# Refining a minibinder against a cytochrome oxidase copper A domain protein

The target is a cytochrome oxidase subunit II copper A binding domain-containing protein from the FCB group of bacteria.

Target sequence: MRSHIRFLLWGLILLGANGCPPALPPGPLRIQITGEEYTWQFRYPGPDGELQTDDDLTKPGEELHLPLGIEVEIELTSRDYIYTFALPHLDLHQVAVPDLTFALAFTPQTSGVFAFVGDQMCGFEHESLNGRVVVESPAAFVDWLAGP

Starting minibinder, 73 residues: DNDYYEITIERDEDGKFVMNAYYEGPDAGLLSDELFERMIEAAEQVANQTKDPEAAVKVFKMMVEQAIEAKKR

Computed backbone of the complex, before any changes:
């Protein structure tokens, strides 16, 4: 009767693996936001955890998803005009300037749905620069990011 | 027919950049006072974030030019 020993060995191996692979790399989570033609493009790091690599994930600029409790660094730039990008619920704003990159850094503390607001500083409203911020659990964020 | 800018960027007593600007030109009337003040505020933010007042002047002029272009369409 040696079944107890075999079970303990399997248990130790599984426990030593620490469960799942890391859902997110150690922070901050860097997200590139680029303005172009009165829209935003959101670029998330892929599984390698680094921006501007082959596994980067590009999302449409209508919904910005963020993981609750994980430090976020938004790297903001533009391909054409000067824009502004704001998170009114955090009282944060930044300028998107061609050939420059500026940062917004924060840790989302409240889950929910909020707004982001963009402007090209021209006196006309461009609804395509506005959208929703979805702050969700890290697990929900990873599922969304990996989603089909 | 001629665009004219007066742009000053100075340091306050805390060492932060403070920007003021005046713009005159054939299309200056297309820019509301509120929009112009927002442009100054954004350029002042660039000056403080980059520590480069020349970059802030360039950004300010680009904002004026893109706003005039948009309003003339």
């Amino acid at each position: 009767m040696r079944s107890h020993i075999r079970f303990l060995l399997w248990g130790l191996i599984l426990l030593g693996a620490n469960g799942c692979p890391p859902a997110l790399p150690p922070g901050p989570l860097r997200i590139q936001i680029t303005g172009e033609e009165y829209t935003w493009q959101f670029r998330y790091p892929g599984p390698d955890g680094e921006l501007q690599t082959d596994d980067d994930l590009t999302k449409p600029g209508e919904e910005l998803h963020l993981p609750l409790g994980i430090e976020v660094e938004i790297e903001l730039t533009s391909r054409d005009y000067i824009y502004t990008f704001a998170l009114p619920h955090l009282d944060l704003h930044q300028v998107a300037v061609p050939d420059l990159t500026f940062a917004l850094a924060f840790t989302p503390q409240t889950s929910g749905v909020f707004a982001f607001v963009g402007d090209q500083m021209c006196g006309f409203e461009h609804e395509s620069l506005n959208g929703r911020v979805v702050v969700e659990s890290p697990a929900a964020f990873v599922d969304w990011l990996a989603g089909p | 027919d001629n665009d004219y800018y007066e742009i000053t960027i100075e340091r306050d007593e805390d060492g932060k950049f403070v920007m003021n600007a005046y713009y005159e030109g054939p299309d200056a009337g297309l820019l509301s006072d509120e929009l112009f003040e927002r442009m100054i505020e954004a350029a002042e933010q660039v000056a403080n974030q980059t520590k480069d007042p020349e970059a802030a002047v360039k950004v300010f002029k680009m904002m004026v030019e893109q706003a005039i272009e948009a309003k003339k369409r």

The binder lays two helices across a patch of target strands and loops. Helix 1 runs from the target's Asp119, Met121 and Cys122 past His93 and Gln94 to Phe102. Helix 2 covers the target's Val97, Pro98, Tyr81 and Ile82 and returns to Cys122.

Every structure and every change in binding described here is predicted, not measured. Each mutant is made from the current lead, the best design so far, and compared with it.

## Around the target's Met121 loop and Phe102

The Met39→Leu mutant looks, in prediction, like a far worse binder than the current lead. Met39, in helix 1, only grazes the target's Met121, yet with leucine the binder cannot be placed reliably. The branched side chain may fit less well than flexible methionine, but so light a contact does not explain the loss.

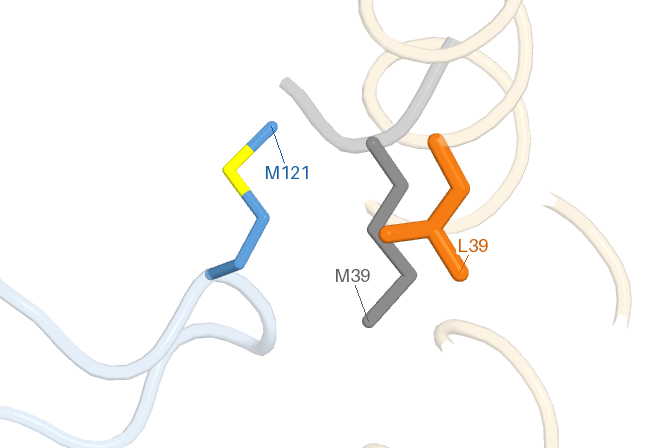
Met39→Leu beside the target's Met121, with the old side chain in gray, the new one in orange and the target in blue. In every panel, a dashed line is a polar contact in that particular model; the description keeps to bonds found in a majority of the models.

Against the current lead, Val46→Ile with Gln66→Pro and Lys71→Met is predicted to lose heavily on binding. In the lead, Val46 rests on the target's Phe102 and Lys71 skims its Cys122 loop. Gln66 lies against the target's Tyr81 and Ile82 and hydrogen-bonds to the backbone of Ile82 and Gln120. The mutant has no dependable bound structure. Proline is a natural suspect, since it disrupts helices and cannot make those bonds, but it is not tested alone.

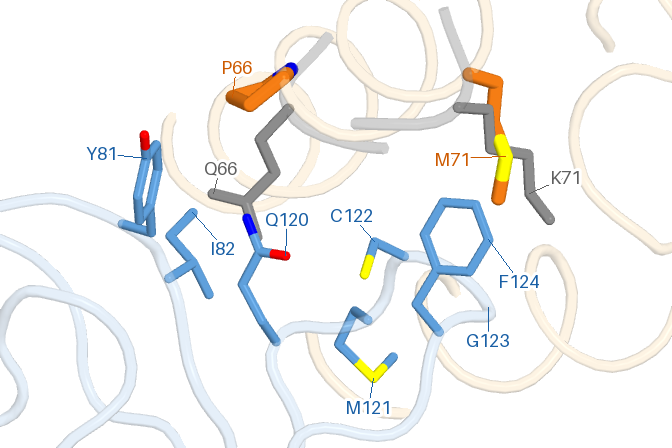
Gln66→Pro and Lys71→Met, overlaid on the earlier design's pose, near the target's Tyr81, Ile82 and Gln120 through Phe124.

The computed effect of Ala42→Trp on binding is a large reduction. The small helix 1 alanine sits just within reach of the target's Val95 and Met121. With tryptophan no convincing complex forms, probably because there is too little room for its rings.

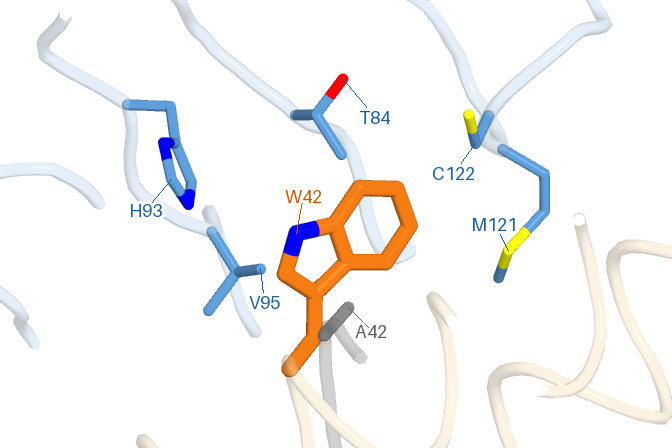
Ala42→Trp among the target's Thr84, His93, Val95 and Met121.

With Leu35→Phe, Arg38→Phe and Ala42→Glu in place, the design is expected to bind worse. Phe35 keeps leucine's contacts with the target's Met121 and Cys122. Phe38 still meets Met121 but gives up arginine's salt bridge to the target's Asp119, while Glu42 leans on Met121 and gains a hydrogen bond to the target's His93. Farther off, the binder's Gln45, Gln49 and Val59 lose interactions with the target's Gln94, Phe102 and Ile82, respectively. The new bond apparently does not repay these losses.

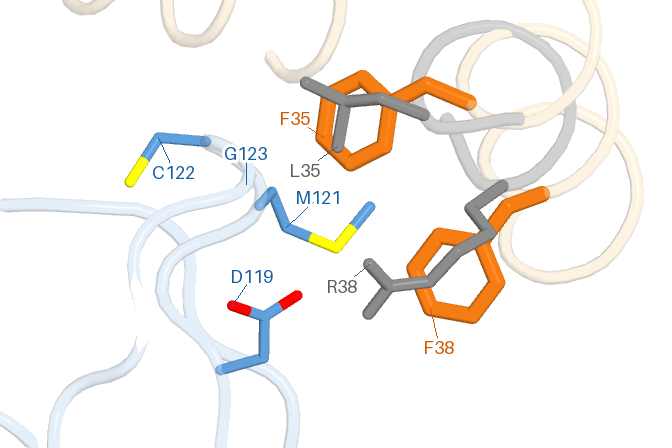
Leu35→Phe and Arg38→Phe beside the target's Asp119, Met121 and Cys122.

The Val46→Arg mutant is modelled as a far worse binder than the current lead. A compact hydrophobic group against the target's Phe102 becomes a long, charged one, and the binder's placement turns uncertain. Either size or charge could be responsible.

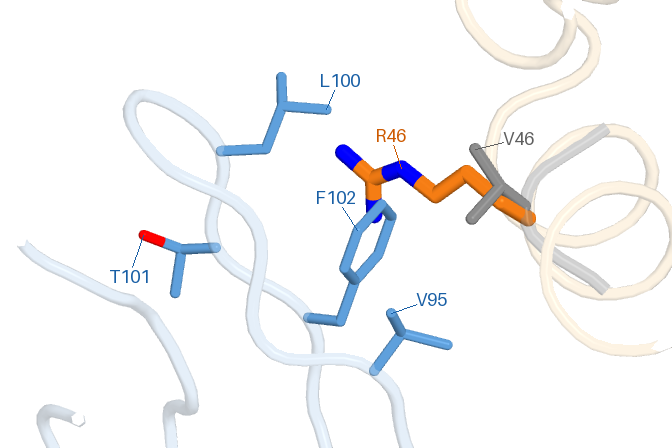
Val46→Arg, overlaid on the earlier design's pose, near the target's Val95, Leu100 and Phe102.

Against the current lead, Leu35→Phe alone loses by a wide margin on predicted binding. Leucine touches the target's Met121 and Cys122, whereas the ring now lies on Cys122 and Gly123. Leaving Met121 may be costly: the earlier triple mutant keeps that contact and suffers less. A replacement's effect can depend on its neighbors.

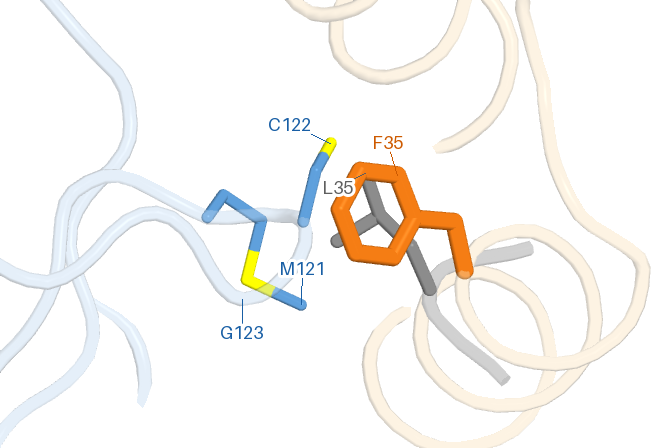
Leu35→Phe with the target's Met121, Cys122 and Gly123.

## The surface from the target's Ile82 to Gln94 and Phe102

The predicted effect of Val59→Thr on binding is an improvement. In helix 2, valine contacts the target's Ile82 and Val97, while threonine retains only Ile82. Threonine has nearly the same branched shape, with a hydroxyl in place of one methyl. That may suit a partly exposed position, although the contacts do not account for the gain. This mutant becomes the current lead.

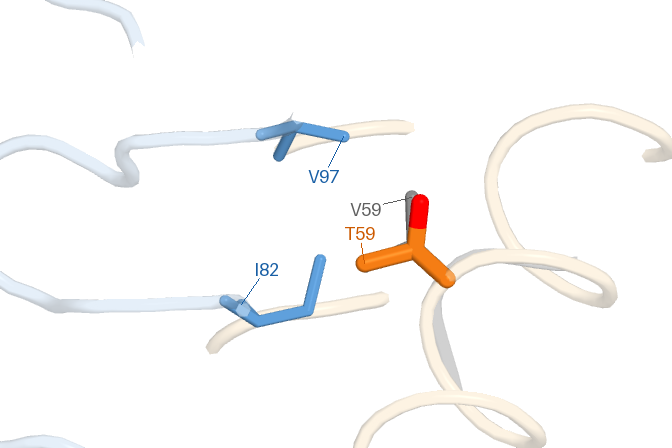
Val59→Thr beside the target's Ile82 and Val97.

With Gln49→Met, Thr59→Ser and Glu69→Leu, the design is expected to bind far worse. Methionine cannot reproduce Gln49's hydrogen bond to the target's Gln94, and serine offers less surface than Thr59 to the target's Ile82. Glu69 makes only a glancing contact with the target's Tyr81 in the lead. The mutant yields no trustworthy complex, and the three effects cannot be separated.

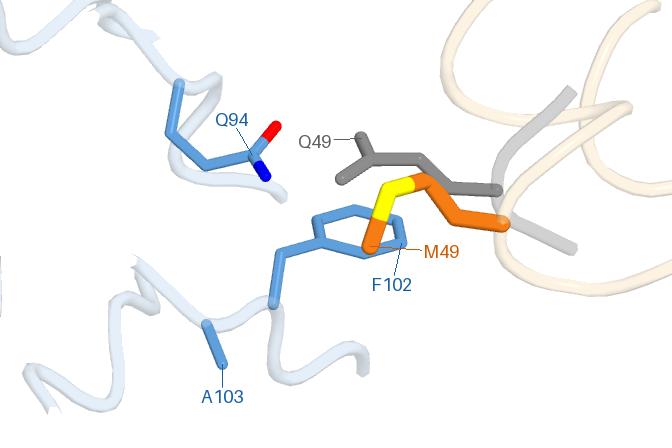
Gln49→Met near the target's Gln94, Phe102 and Ala103.

The Gln49→Ser mutant looks like a far worse binder in the model. Serine still touches the target's Phe102 from helix 1, but the hydrogen bond to the target's Gln94 disappears. This suggests that a polar group here also needs enough reach to find its partner.

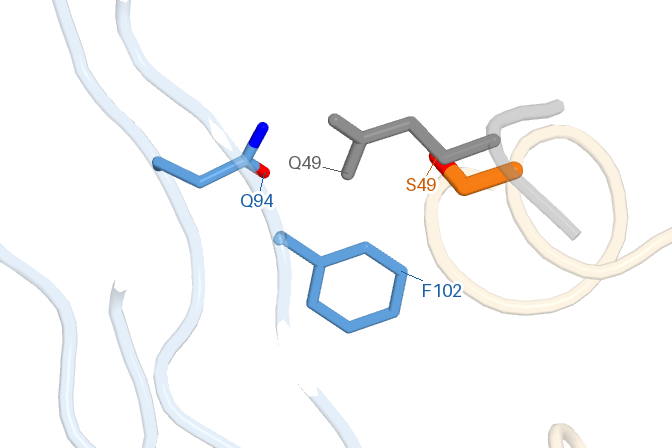
Gln49→Ser with the target's Gln94 and Phe102.

Against the current lead, Val46→Thr is predicted to lose badly on binding. Valine's contact with the target's Phe102 gives way to a poorly defined complex. Since the shape hardly changes, polarity is the likely problem, which also fits the arginine result. The same swap that helps at binder position 59 hurts here.

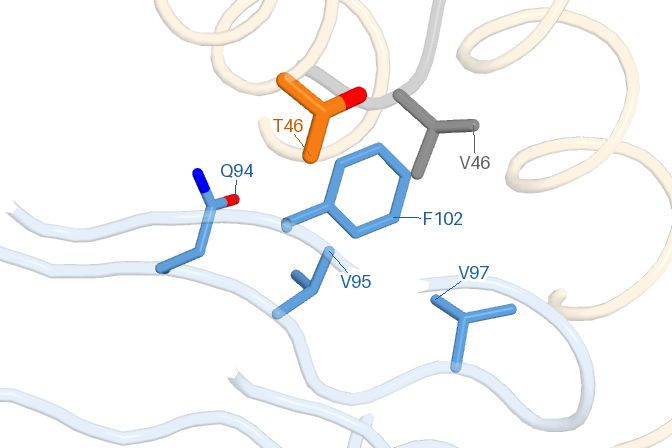
Val46→Thr among the target's Gln94, Val95, Val97 and Phe102.

## The target's Asp119 and its Gln94 to Phe102 stretch

The modelled effect of Arg38→Tyr on binding is a steep reduction. Arginine pairs with the target's Asp119 and lies along Met121. Tyrosine can donate a hydrogen bond but has no positive charge, which may be why the mutant finds no clear placement.

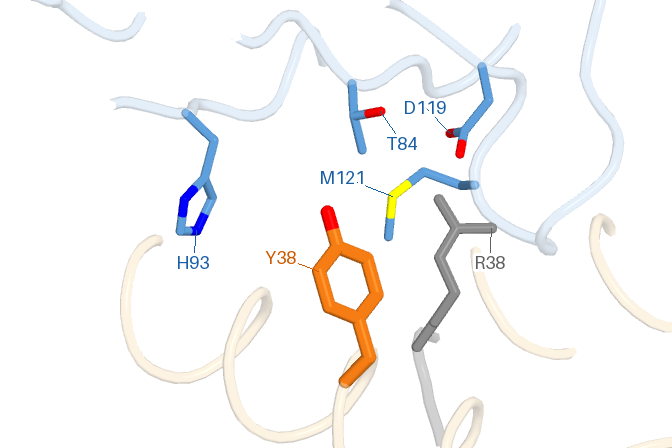
Arg38→Tyr near the target's Thr84, His93, Asp119 and Met121.

With Met62→Tyr in place, the design is expected to bind far worse. From helix 2, methionine settles against the target's Ile82 and Pro98, while the tyrosine mutant has no reliable bound arrangement. A rigid ring may be unable to follow this surface as a flexible chain does.

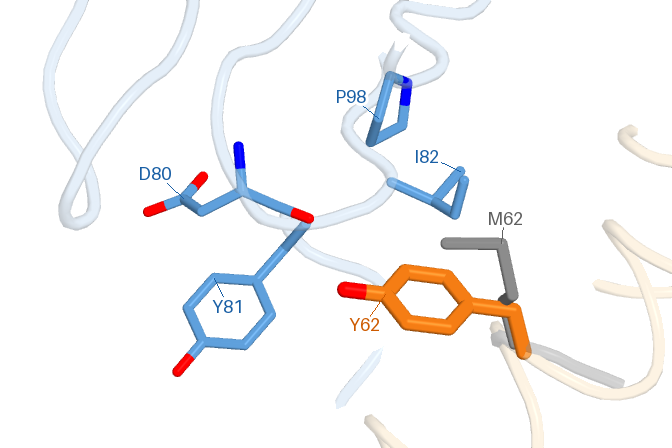
Met62→Tyr, overlaid on the earlier design's pose, near the target's Asp80, Tyr81, Ile82 and Pro98.

The mutant combining Gln45→Leu, Thr50→Val and Thr59→Phe is modelled as a far worse binder. In the lead, Gln45 hydrogen-bonds to the target's Gln94 and touches Val95, while Thr50 and Thr59 meet the target's Phe102 and Ile82, respectively. All three replacements remove polar groups, and the complex becomes uncertain. A lost bond or crowding by the ring could each contribute.

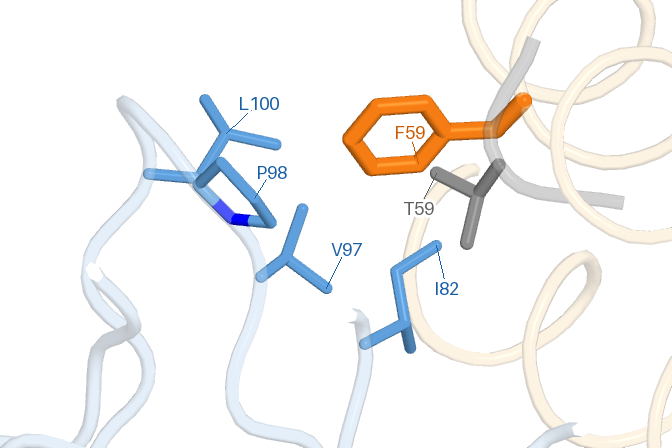
Thr59→Phe among the target's Ile82, Val97, Pro98 and Leu100.

Against the current lead, Arg38→Ile falls far behind on computed binding. Isoleucine cannot form the salt bridge to the target's Asp119, and no well-defined complex emerges. Both an aromatic and an aliphatic side chain have now failed here on their own, pointing to a need for arginine's charge and reach.

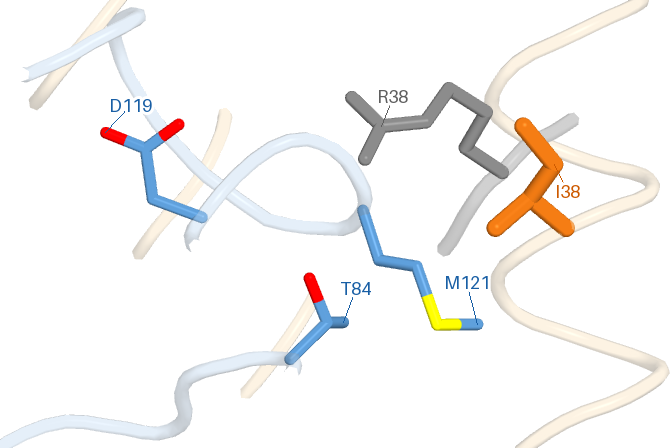
Arg38→Ile with the target's Thr84, Asp119 and Met121.

## Along helix 2 and the adjoining face of helix 1

The effect of Ala55→Thr is an improvement in predicted binding. Alanine has no persistent contact with the target, whereas threonine just reaches the target's Leu100. It may extend the edge of the interface, though so faint a touch is a partial explanation at best. Thr55 joins Thr59 in the current lead.

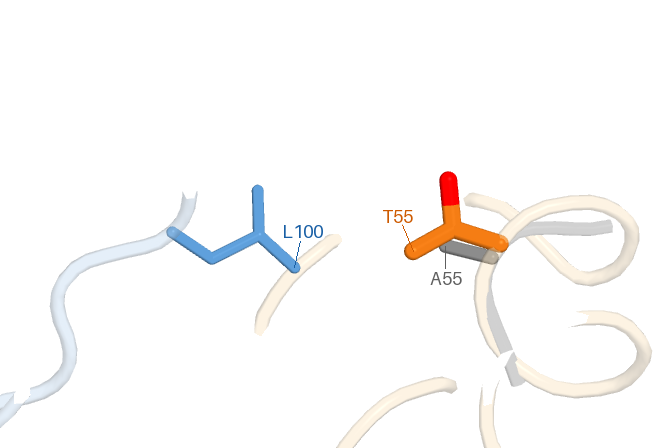
Ala55→Thr beside the target's Leu100.

With Ala67→Gly, the design is expected to bind worse. Alanine's methyl rests on the target's Cys122, while glycine only brushes Met121 and Cys122. The binder's Val46 also loses a contact with the target's Val95. Reduced packing and glycine's tendency to loosen helices are both plausible causes.

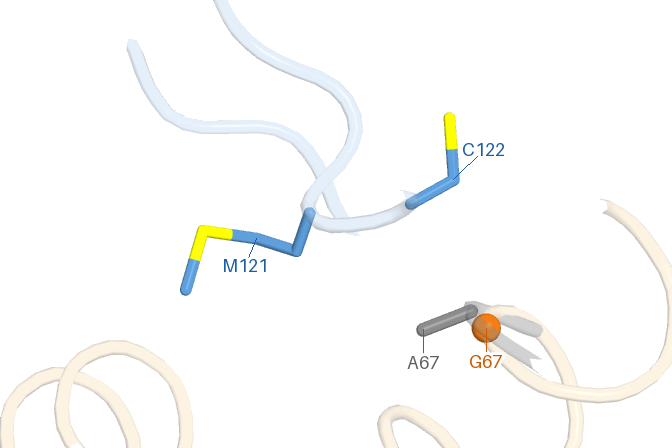
Ala67→Gly with the target's Met121 and Cys122.

The mutant carrying Gln49→Asn, Met62→Arg and Lys71→Arg looks, in prediction, like a better binder. Asn49 preserves the contact with the target's Phe102 and, unlike serine, the hydrogen bond to Gln94. Arg62, long and flexible like methionine, still lies on the target's Ile82 and Pro98. Lys71 rests on the target's Phe124 in the lead; Arg71 keeps that contact, adds packing against Cys122 and hydrogen-bonds to its backbone. These additions could explain the gain, but no mutant isolates them. All three replacements pass into the current lead.

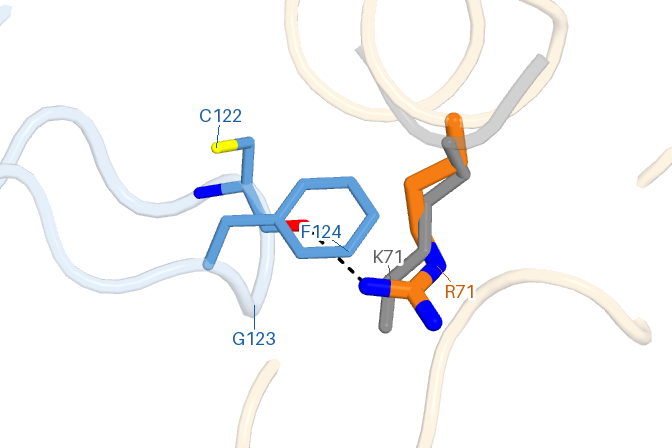
Lys71→Arg beside the target's Cys122, Gly123 and Phe124.

Against the current lead, Ala42→Leu with Thr50→Ser and Gln66→Asn is predicted to lose heavily on binding. Leu42 adds the target's Thr84 to the existing Met121 contact, and Ser50 stays on the target's Phe102. Asn66, one carbon shorter than glutamine, loses the backbone hydrogen bonds and only skims the target's Tyr81, Ile82 and Gln120.

Elsewhere, the binder's Arg62 gains a bond to the backbone of the target's Asp80. However, Gln45 loses its bond to the target's His93 backbone and its packing on Gln94, and Thr59 leaves the target's Ile82. Shortening Gln66 is a plausible cause, though the other replacements may share the blame.

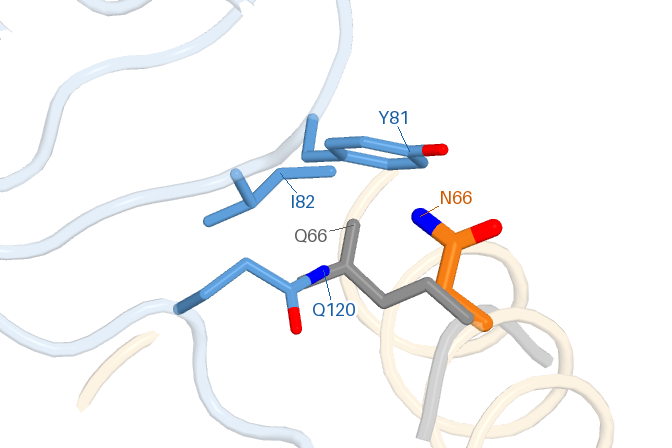
Gln66→Asn with the target's Tyr81, Ile82 and Gln120.

The computed effect of Ile68→Val on binding is roughly neutral. Neither side chain makes lasting contact with the target, so trimming a carbon presumably matters little to the interface. The current lead keeps Ile68.

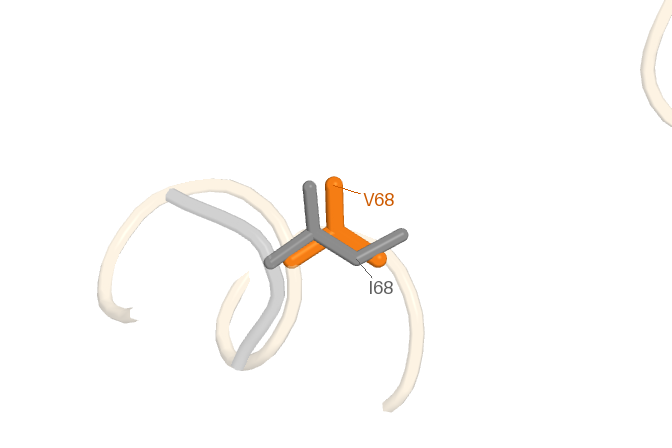
Ile68→Val, with no target residue close enough to be drawn.

## The whole interface

The best design carries Gln49→Asn, Ala55→Thr, Val59→Thr, Met62→Arg and Lys71→Arg. It is predicted to bind far better than the starting design, and its interface is modelled with confidence.

Final sequence: DNDYYEITIERDEDGKFVMNAYYEGPDAGLLSDELFERMIEAAEQVANNTKDPETAVKTFKRMVEQAIEARKR

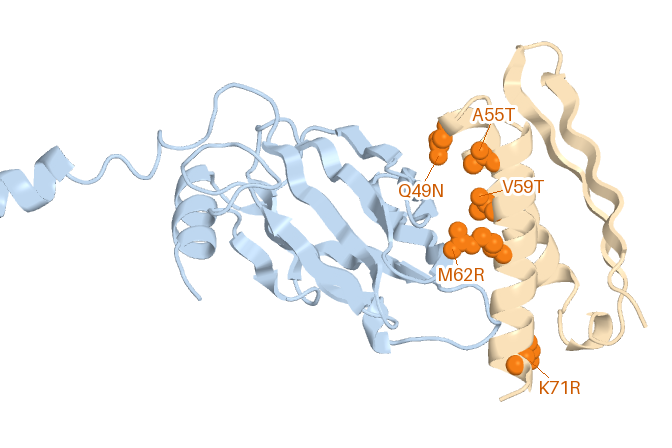
The final complex, with the target in pale blue, the binder in pale orange and the side chains that differ from the start as orange spheres.

On helix 1, the predictions favor Leu35 against the target's Met121 and Cys122, a positively charged Arg38 opposite the target's Asp119, and a small Ala42. Val46 supplies a compact, nonpolar surface for the target's Val95 and Phe102, with Thr50 alongside. Amide side chains at binder positions 45 and 49 provide the hydrogen bonds to the target's His93 and Gln94 strand.

On helix 2, they favor threonine at positions 55 and 59 and a long, flexible side chain at 62. Gln66 and Arg71 reach the target's backbone, although both are varied only in combination with other positions. Alanine is preferred to glycine at 67, while the untested Met63 and Ala70 complete the packing.

The predictions argue against aromatic rings at binder positions 35, 38, 42 and 62, leucine at 39, polarity at 46, loss of the charge at 38, and side chains too short to keep their hydrogen bonds.